# Shaping a helical minibinder against Sm D2

The site on small nuclear ribonucleoprotein Sm D2 from Tubulinosematidae poses a mixed chemical problem. Hydrophobic side chains lie among charged residues and exposed backbone, spread over helices, strands and loops, and an 84-residue minibinder has to meet them with two helices. All structures and binding outcomes here are computed, not measured.

Target sequence: MFLEEYKDKLSYKEIRAYTKKILTEGPFKILHKAKRDQIKILINLKNNHKIYANILAYDKHFNLILINAIEIYKRKNKGKETTHKKLGNIFLRGDNVVLIVLIN

Starting binder: SNINLIEELKKETREYARKVRYLIKQAIAALKRMRKKLKRMIARGDSKEDIQKQRDDIIDLEKIHAQLIQALIDAQNTLKRLSN

A model of the two together, with the target as the first chain:
């Protein structure tokens, strides 16, 4: 991948090939890997809830379609008791995400 | 053990943006060379088939350049979202 960054001039064919590769791969290599390998993820949301899921799809804006999703949260006034709620398939806006952890 | 995926995604997006910007510069330079070559092909009387192939390649590279510009804009917007 470094070779095109060192060349002074790329031919039309080289530009076409490198562009196809870069645009097909996109910027989010780690998300691509998680989707491809069906790696479970744990998502921390801004409301202190968590989602445990697989990634079905993502876009360039860091929006996610999640499958087998389970919401994990603590109820108010219930101490440390944790509630698990099955969500199924959901759309999650990226701006609600604080942290994502890959679970192997 | 925990990977801050937001910081990793920022790093990946910055690297992507650098590569896209490099390809934009290369596309602009290649278009200039290809347009000059087209003028020479016409002046020296190259075949209609060869001239049309060169025109088609220029059009394709113009489309590629537009795709790269949009990809750069998208990457910059992604960095803004990941930084909030």
């Amino acid at each position: 991948m470094f070779l095109e960054e060192y060349k002074d001039k790329l031919s039309y064919k080289e530009i076409r090939a490198y562009t196809k590769k870069i645009l097909t791969e996109g910027p989010f290599k780690i998300l691509h890997k998680a989707k491809r390998d069906q790696i479970k993820i744990l998502i921390n949301l801004k409301n202190n809830h968590k989602i445990y899921a697989n990634i079905l799809a993502y876009d360039k804006h860091f929006n996610l379609i999640l499958i087998n999703a389970i919401e994990i949260y603590k109820r108010k006034n219930k101490g440390k008791e944790t509630t698990h709620k099955k969500l199924g398939n959901i759309f999650l806006r990226g701006d609600n995400v604080v942290l994502i952890v890959l679970i192997n | 053990s925990n990977i801050n995926l937001i910081e990793e995604l920022k790093k990946e997006t910055r690297e992507y943006a650098r590569k896209v910007r490099y390809l934009i510069k290369q596309a602009i330079a290649a278009l200039k060379r290809m347009r000059k070559k087209l003028k020479r092909m016409i002046a020296r009387g190259d075949s209609k088939e060869d001239i049309q192939k060169q025109r088609d390649d220029i059009i394709d590279l113009e489309k590629i350049h537009a795709q790269l510009i949009q990809a750069l804009i998208d990457a910059q917007n992604t960095l803004k979202r990941l930084s909030n």

Each step modifies the incumbent, meaning the best design so far.

## Along the target's helices and adjoining loops

The first step changes binder Asp57 to Asn in helix 2, where the aspartate rests against target Tyr12. The predicted change in binding is negligible, so the starting design stays. Asparagine keeps the contact, suggesting that the charge matters little.

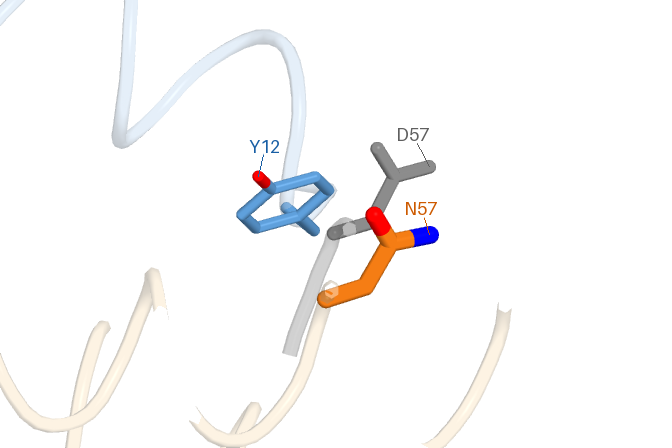
Asp57 to Asn beside target Tyr12, with the old side chain gray, the new one orange and the target blue. Each close-up shows one of several predicted models, with close polar atoms joined by dashes; the text goes by what most predictions agree on, which may be fewer bonds.

The next step pairs Thr13 to Arg in helix 1 with Leu68 to Val in helix 2. The threonine grazes target Pro27 and Phe28, while the leucine meets target Thr19. The computed verdict is reduced binding, and both replacements are dropped. Arginine packs against Pro27 and Phe28 and hydrogen-bonds to the target's Lys60 backbone, and valine still reaches Thr19. However, binder Glu12 loses its hydrogen bond to the target's Ile30 backbone. That may contribute, though neither replacement can be blamed alone.

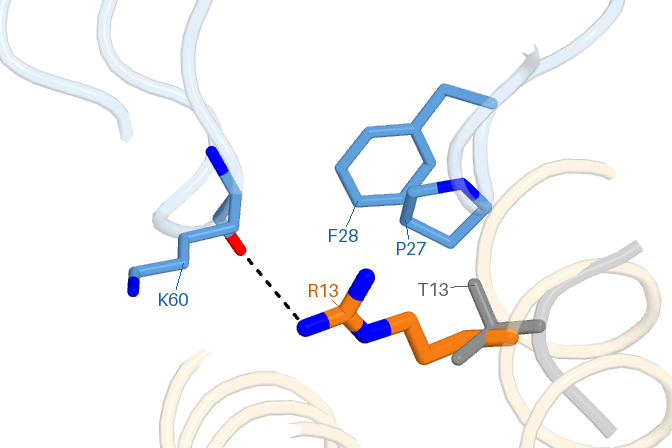
Thr13 to Arg, with target Pro27, Phe28 and Lys60.

Binder Asn2 to Pro comes together with Tyr22 to Phe. The asparagine, in the opening loop, skims target Val101; the tyrosine, in helix 1, touches target Glu4, Glu5 and Leu10 and hydrogen-bonds to the backbone of Glu4 and Lys7. Judged against the incumbent, the pair leaves predicted binding about the same and is not kept. Proline settles against Val101, while phenylalanine retains only Leu10. Either these contacts count for little, or gain and loss cancel.

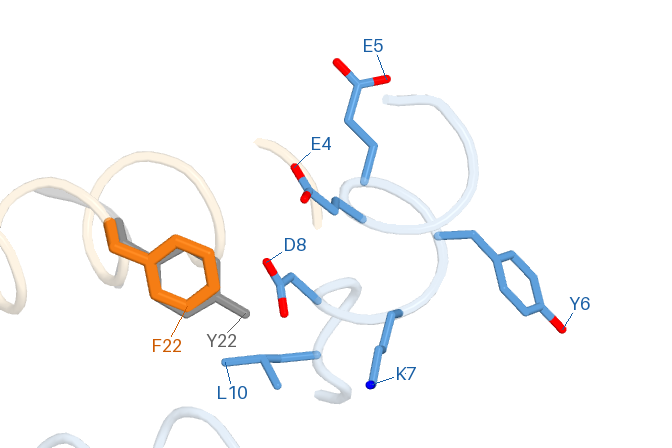
Tyr22 to Phe, with target Glu4, Glu5, Lys7 and Leu10.

Binder Tyr16 to Phe alters a helix 1 ring lying against target Ile22, Gly26 and Pro27. The modelled effect on binding is essentially nil, and tyrosine stays. Phenylalanine holds those contacts and adds target Leu23, so the hydroxyl appears dispensable.

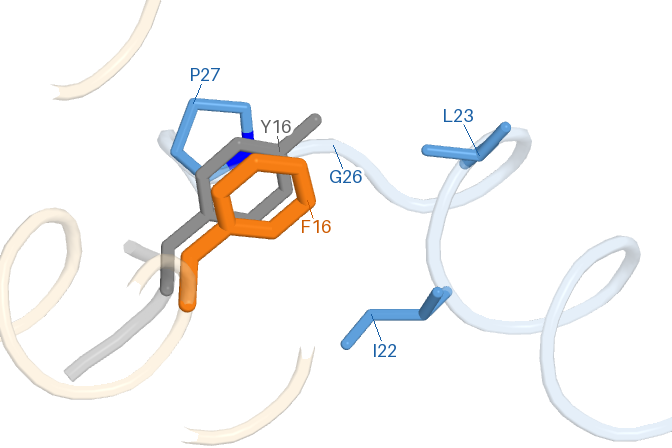
Tyr16 to Phe, with target Ile22, Leu23, Gly26 and Pro27.

In helix 2, binder Asp60 to Asn changes a residue that both touches and hydrogen-bonds to target Tyr12. The verdict is unchanged predicted binding, so the incumbent stands. Asparagine keeps the packing without the hydrogen bond, which implies that this bond contributes little.

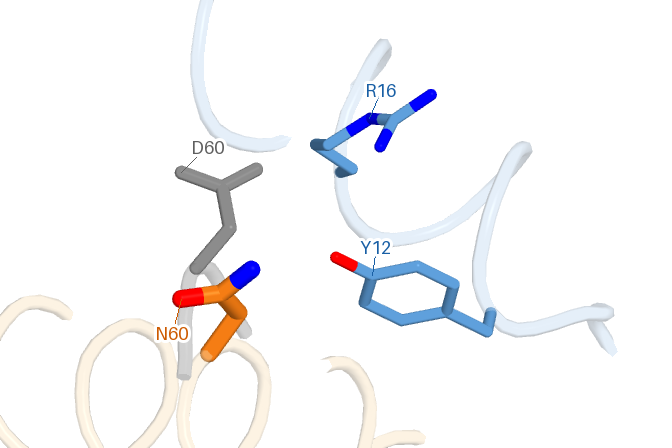
Asp60 to Asn, with target Tyr12 and Arg16.

Binder Gln67 to Pro replaces a helix 2 residue that only brushes target Leu23. Relative to the incumbent, it makes no real difference to computed binding and is set aside. Proline is just as peripheral. It usually strains a helix, and the contacts do not explain why it is tolerated here.

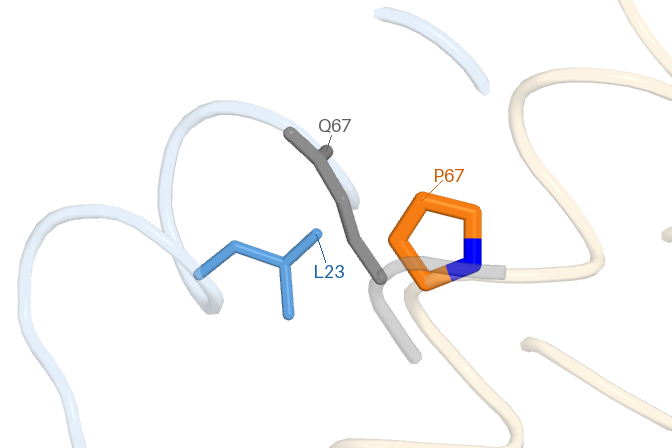
Gln67 to Pro, near target Leu23.

## Around the target's strands

Binder Arg81 to Asn acts near the end of helix 2, where arginine leans on target His61 and hydrogen-bonds to its backbone and to target Asn63. The expected change in binding is negligible, and arginine remains. Asparagine finds no lasting partner, and contacts rearrange at the binder's N-terminal end. The arginine's bonds seem optional, unless that rearrangement compensates.

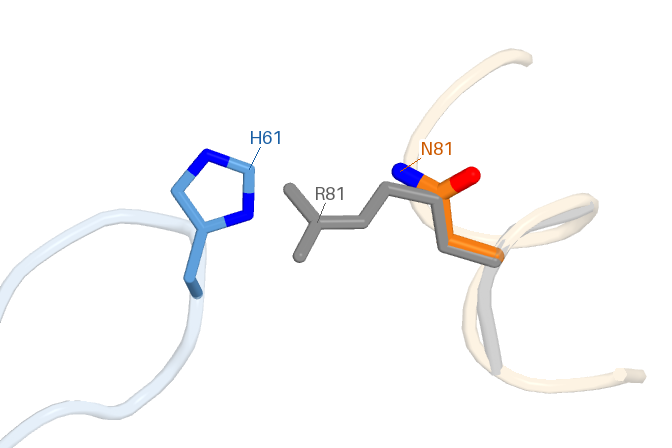
Arg81 to Asn near target His61, with the old binder superimposed on the new pose.

Binder Leu5 to Ile reshapes a side chain at the start of helix 1 that sits among target Ile30, Ile100 and Leu102. The computed verdict is improved binding, and this design becomes the incumbent. Isoleucine keeps those neighbours and gains a main-chain hydrogen bond with Ile100, while binder Asn4 now meets target Leu99. Branching at the beta carbon favors extended backbone, which may help this segment align with the target strand.

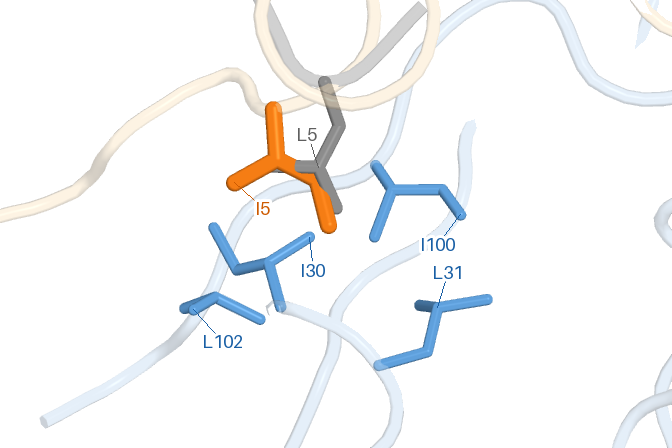
Leu5 to Ile, with target Ile30, Leu31, Ile100 and Leu102.

Binder Leu82 to Asn changes the helix 2 residue that lies against target Phe62. Judged against the new incumbent, it gives far weaker predicted binding and is discarded. Asparagine makes no stable contact, and binder Thr78 loses its hydrogen bond to the target's Lys60 backbone. A small amide is probably a poor substitute for hydrocarbon covering an aromatic ring.

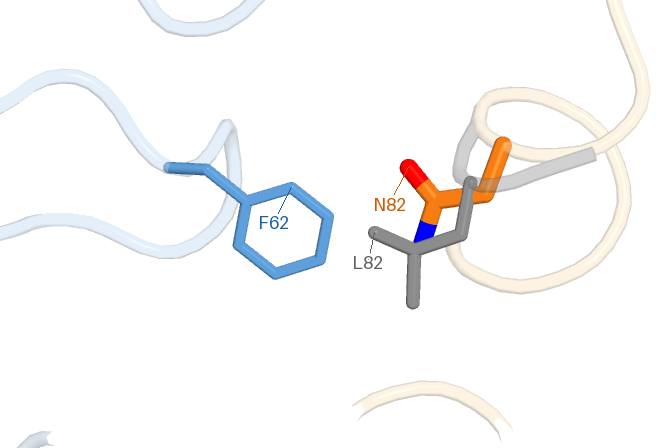
Leu82 to Asn near target Phe62, with the old binder superimposed on the new pose.

Next comes binder Arg81 to Lys. In this incumbent, arginine bonds to the target's His61 backbone and Asn63, touches Asp95 and lies near the like charge of Arg93. The predicted shift in binding is again negligible, so arginine stays. Lysine keeps the His61 bond and the Asp95 contact. Together with the asparagine result, this suggests a permissive position.

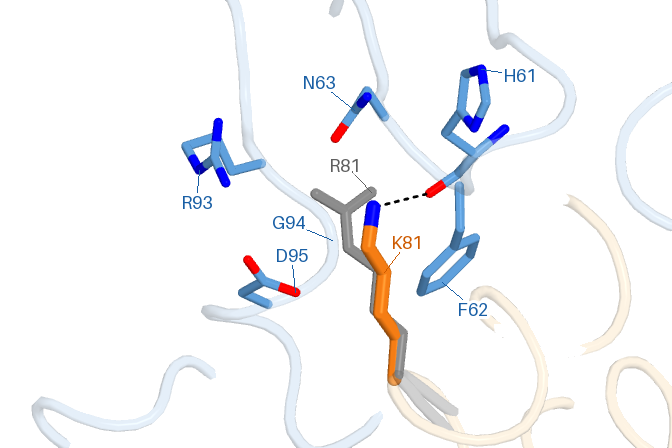
Arg81 to Lys, with target His61, Asn63, Arg93 and Asp95.

## The surfaces near target Lys29 and Tyr12

Binder Ser1 to His accompanies Glu12 to Gln. The serine hydrogen-bonds to target Asn104; the glutamate, in helix 1, contacts target Phe28, Lys29 and Ile30 and bonds to the backbone of the latter two. The verdict on the pair is reduced predicted binding, and neither is retained. Histidine loses the Asn104 bonds, while glutamine keeps the backbone bonds but leaves Phe28. The cost could come from the loosened terminus, the missing charge or both.

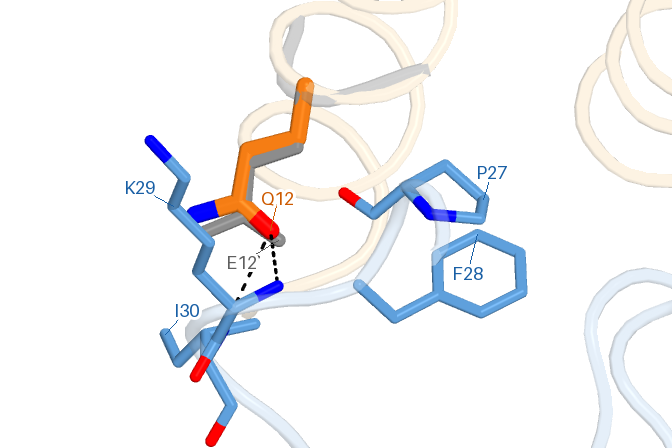
Glu12 to Gln, with target Pro27, Phe28, Lys29 and Ile30.

Binder Thr13 to Met revisits the residue that scarcely reaches target Pro27 and Phe28. Compared with the incumbent, it leaves modelled binding about level and is not adopted. Methionine packs against both, as arginine did, so filling this space seems to offer little by itself.

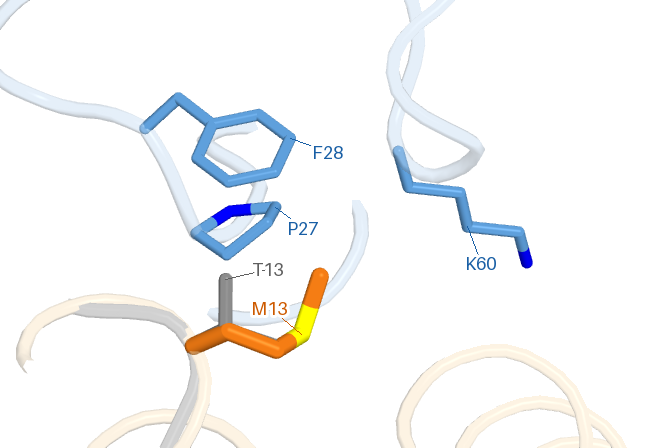
Thr13 to Met, with target Pro27, Phe28 and Lys60.

Binder Asp60 to Ile puts hydrocarbon where the carboxylate bonds to target Tyr12. The computed change in binding is a decrease, and aspartate stays. Isoleucine touches target Tyr12 and Arg16, while some distant contacts lapse. Since asparagine gave up the same hydrogen bond harmlessly, the likelier problem is a branched, nonpolar group in polar surroundings.

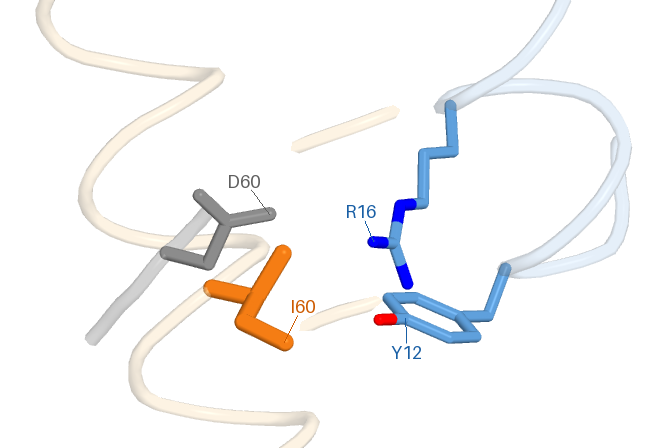
Asp60 to Ile, with target Tyr12 and Arg16.

Binder Glu12 to Asn shortens and neutralizes the side chain that bonds to the backbone of target Lys29 and Ile30. The predicted verdict is weaker binding, so glutamate remains. Asparagine only grazes those residues and forms neither bond. Because glutamine could still make them, reach appears important, although charge may also contribute.

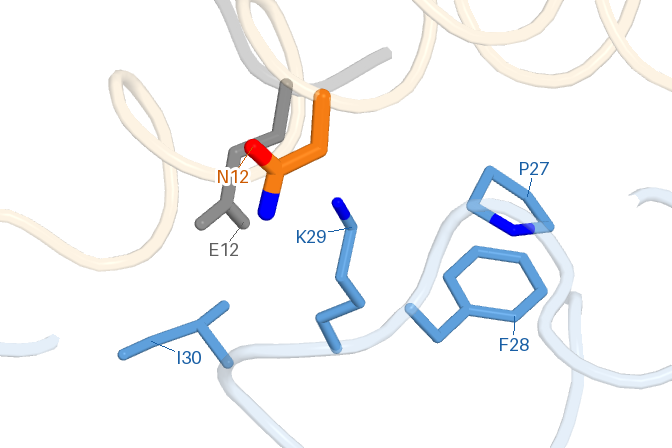
Glu12 to Asn, with target Pro27, Phe28, Lys29 and Ile30.

## Beside target Leu10, Ile30 and Phe28

Binder Glu8 to Ile and Gln26 to Phe arrive together in helix 1. The glutamate hardly meets target Ile30; the glutamine touches target Leu10 and Ile15 and hydrogen-bonds to the backbone of Asp8 and Leu10. Judged against the incumbent, the pair improves predicted binding, and both are carried forward. Isoleucine now rests on Ile30, and phenylalanine lies against target Lys9, Leu10 and Ile15. Added nonpolar burial plausibly outweighs the lost hydrogen bonds, but the credit cannot be divided.

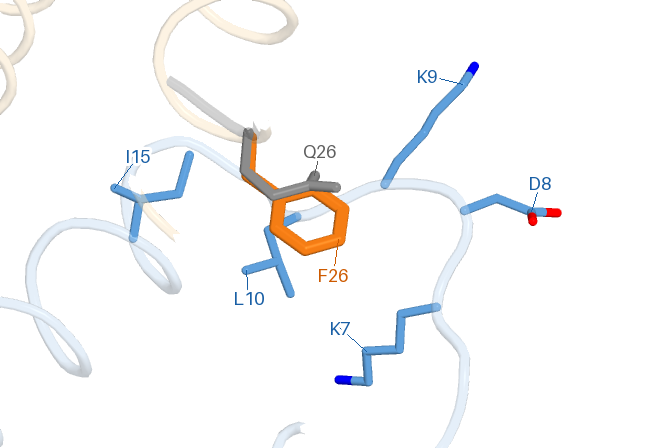
Gln26 to Phe, with target Asp8, Lys9, Leu10 and Ile15.

Binder Thr78 to Val exchanges a hydroxyl for a methyl in helix 2, where threonine touches target Phe28 and bonds to the target's Lys60 backbone. The modelled change in binding is an increase, and valine is kept. It gives up that bond and nestles against target Phe28, His61 and Phe62. This aromatic enclosure probably suits a fully nonpolar side chain of similar size.

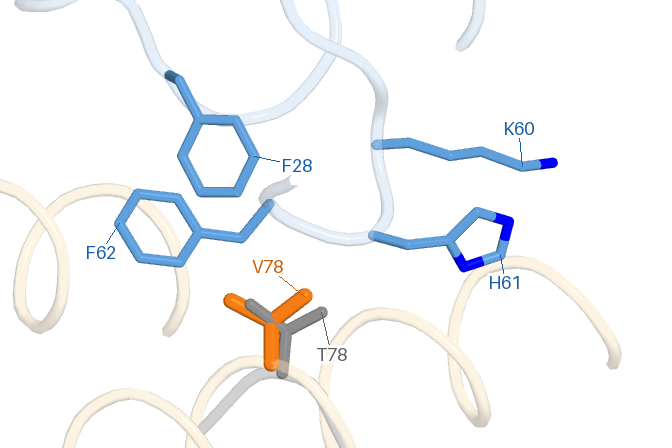
Thr78 to Val, with target Phe28, Lys60, His61 and Phe62.

## The interface as a whole

The best design combines Leu5 to Ile, Glu8 to Ile, Gln26 to Phe and Thr78 to Val. It is predicted to bind far better than the start, with a confidently modelled interface.

Final binder: SNINIIEILKKETREYARKVRYLIKFAIAALKRMRKKLKRMIARGDSKEDIQKQRDDIIDLEKIHAQLIQALIDAQNVLKRLSN

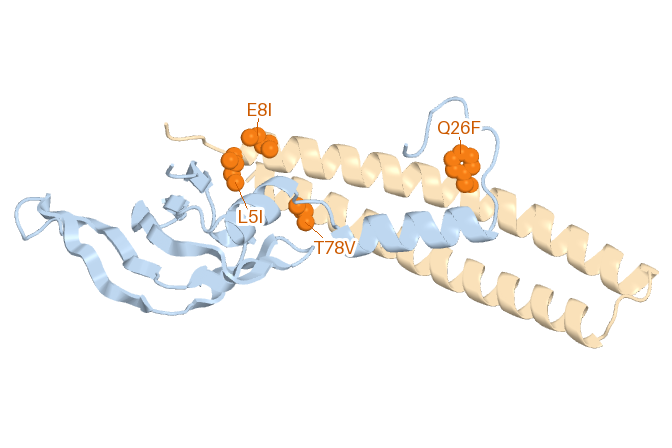
The final complex, with the target pale blue, the binder pale orange and side chains that differ from the start as orange spheres.

The predictions favor hydrocarbon over the target's Phe28 and Phe62, supplied by binder Val78 and Leu82, and a beta-branched Ile5 beside the target's Ile100 strand. They favor binder Ile8 and Phe26 as a pair, covering target Ile30 and the Leu10 region. Binder Leu9, Leu23, Leu61 and Ile64 add nonpolar packing but are untested.

Among the binder's polar positions, the predictions favor a glutamate at 12, long enough to reach the target backbone, and a small polar residue at 60. Positions 16, 57 and 81 tolerate conservative replacements, and extra bulk at 13 brings no computed benefit. The replacements to avoid are a shortened side chain at 12, a branched hydrophobe at 60 and, above all, a small polar residue at 82.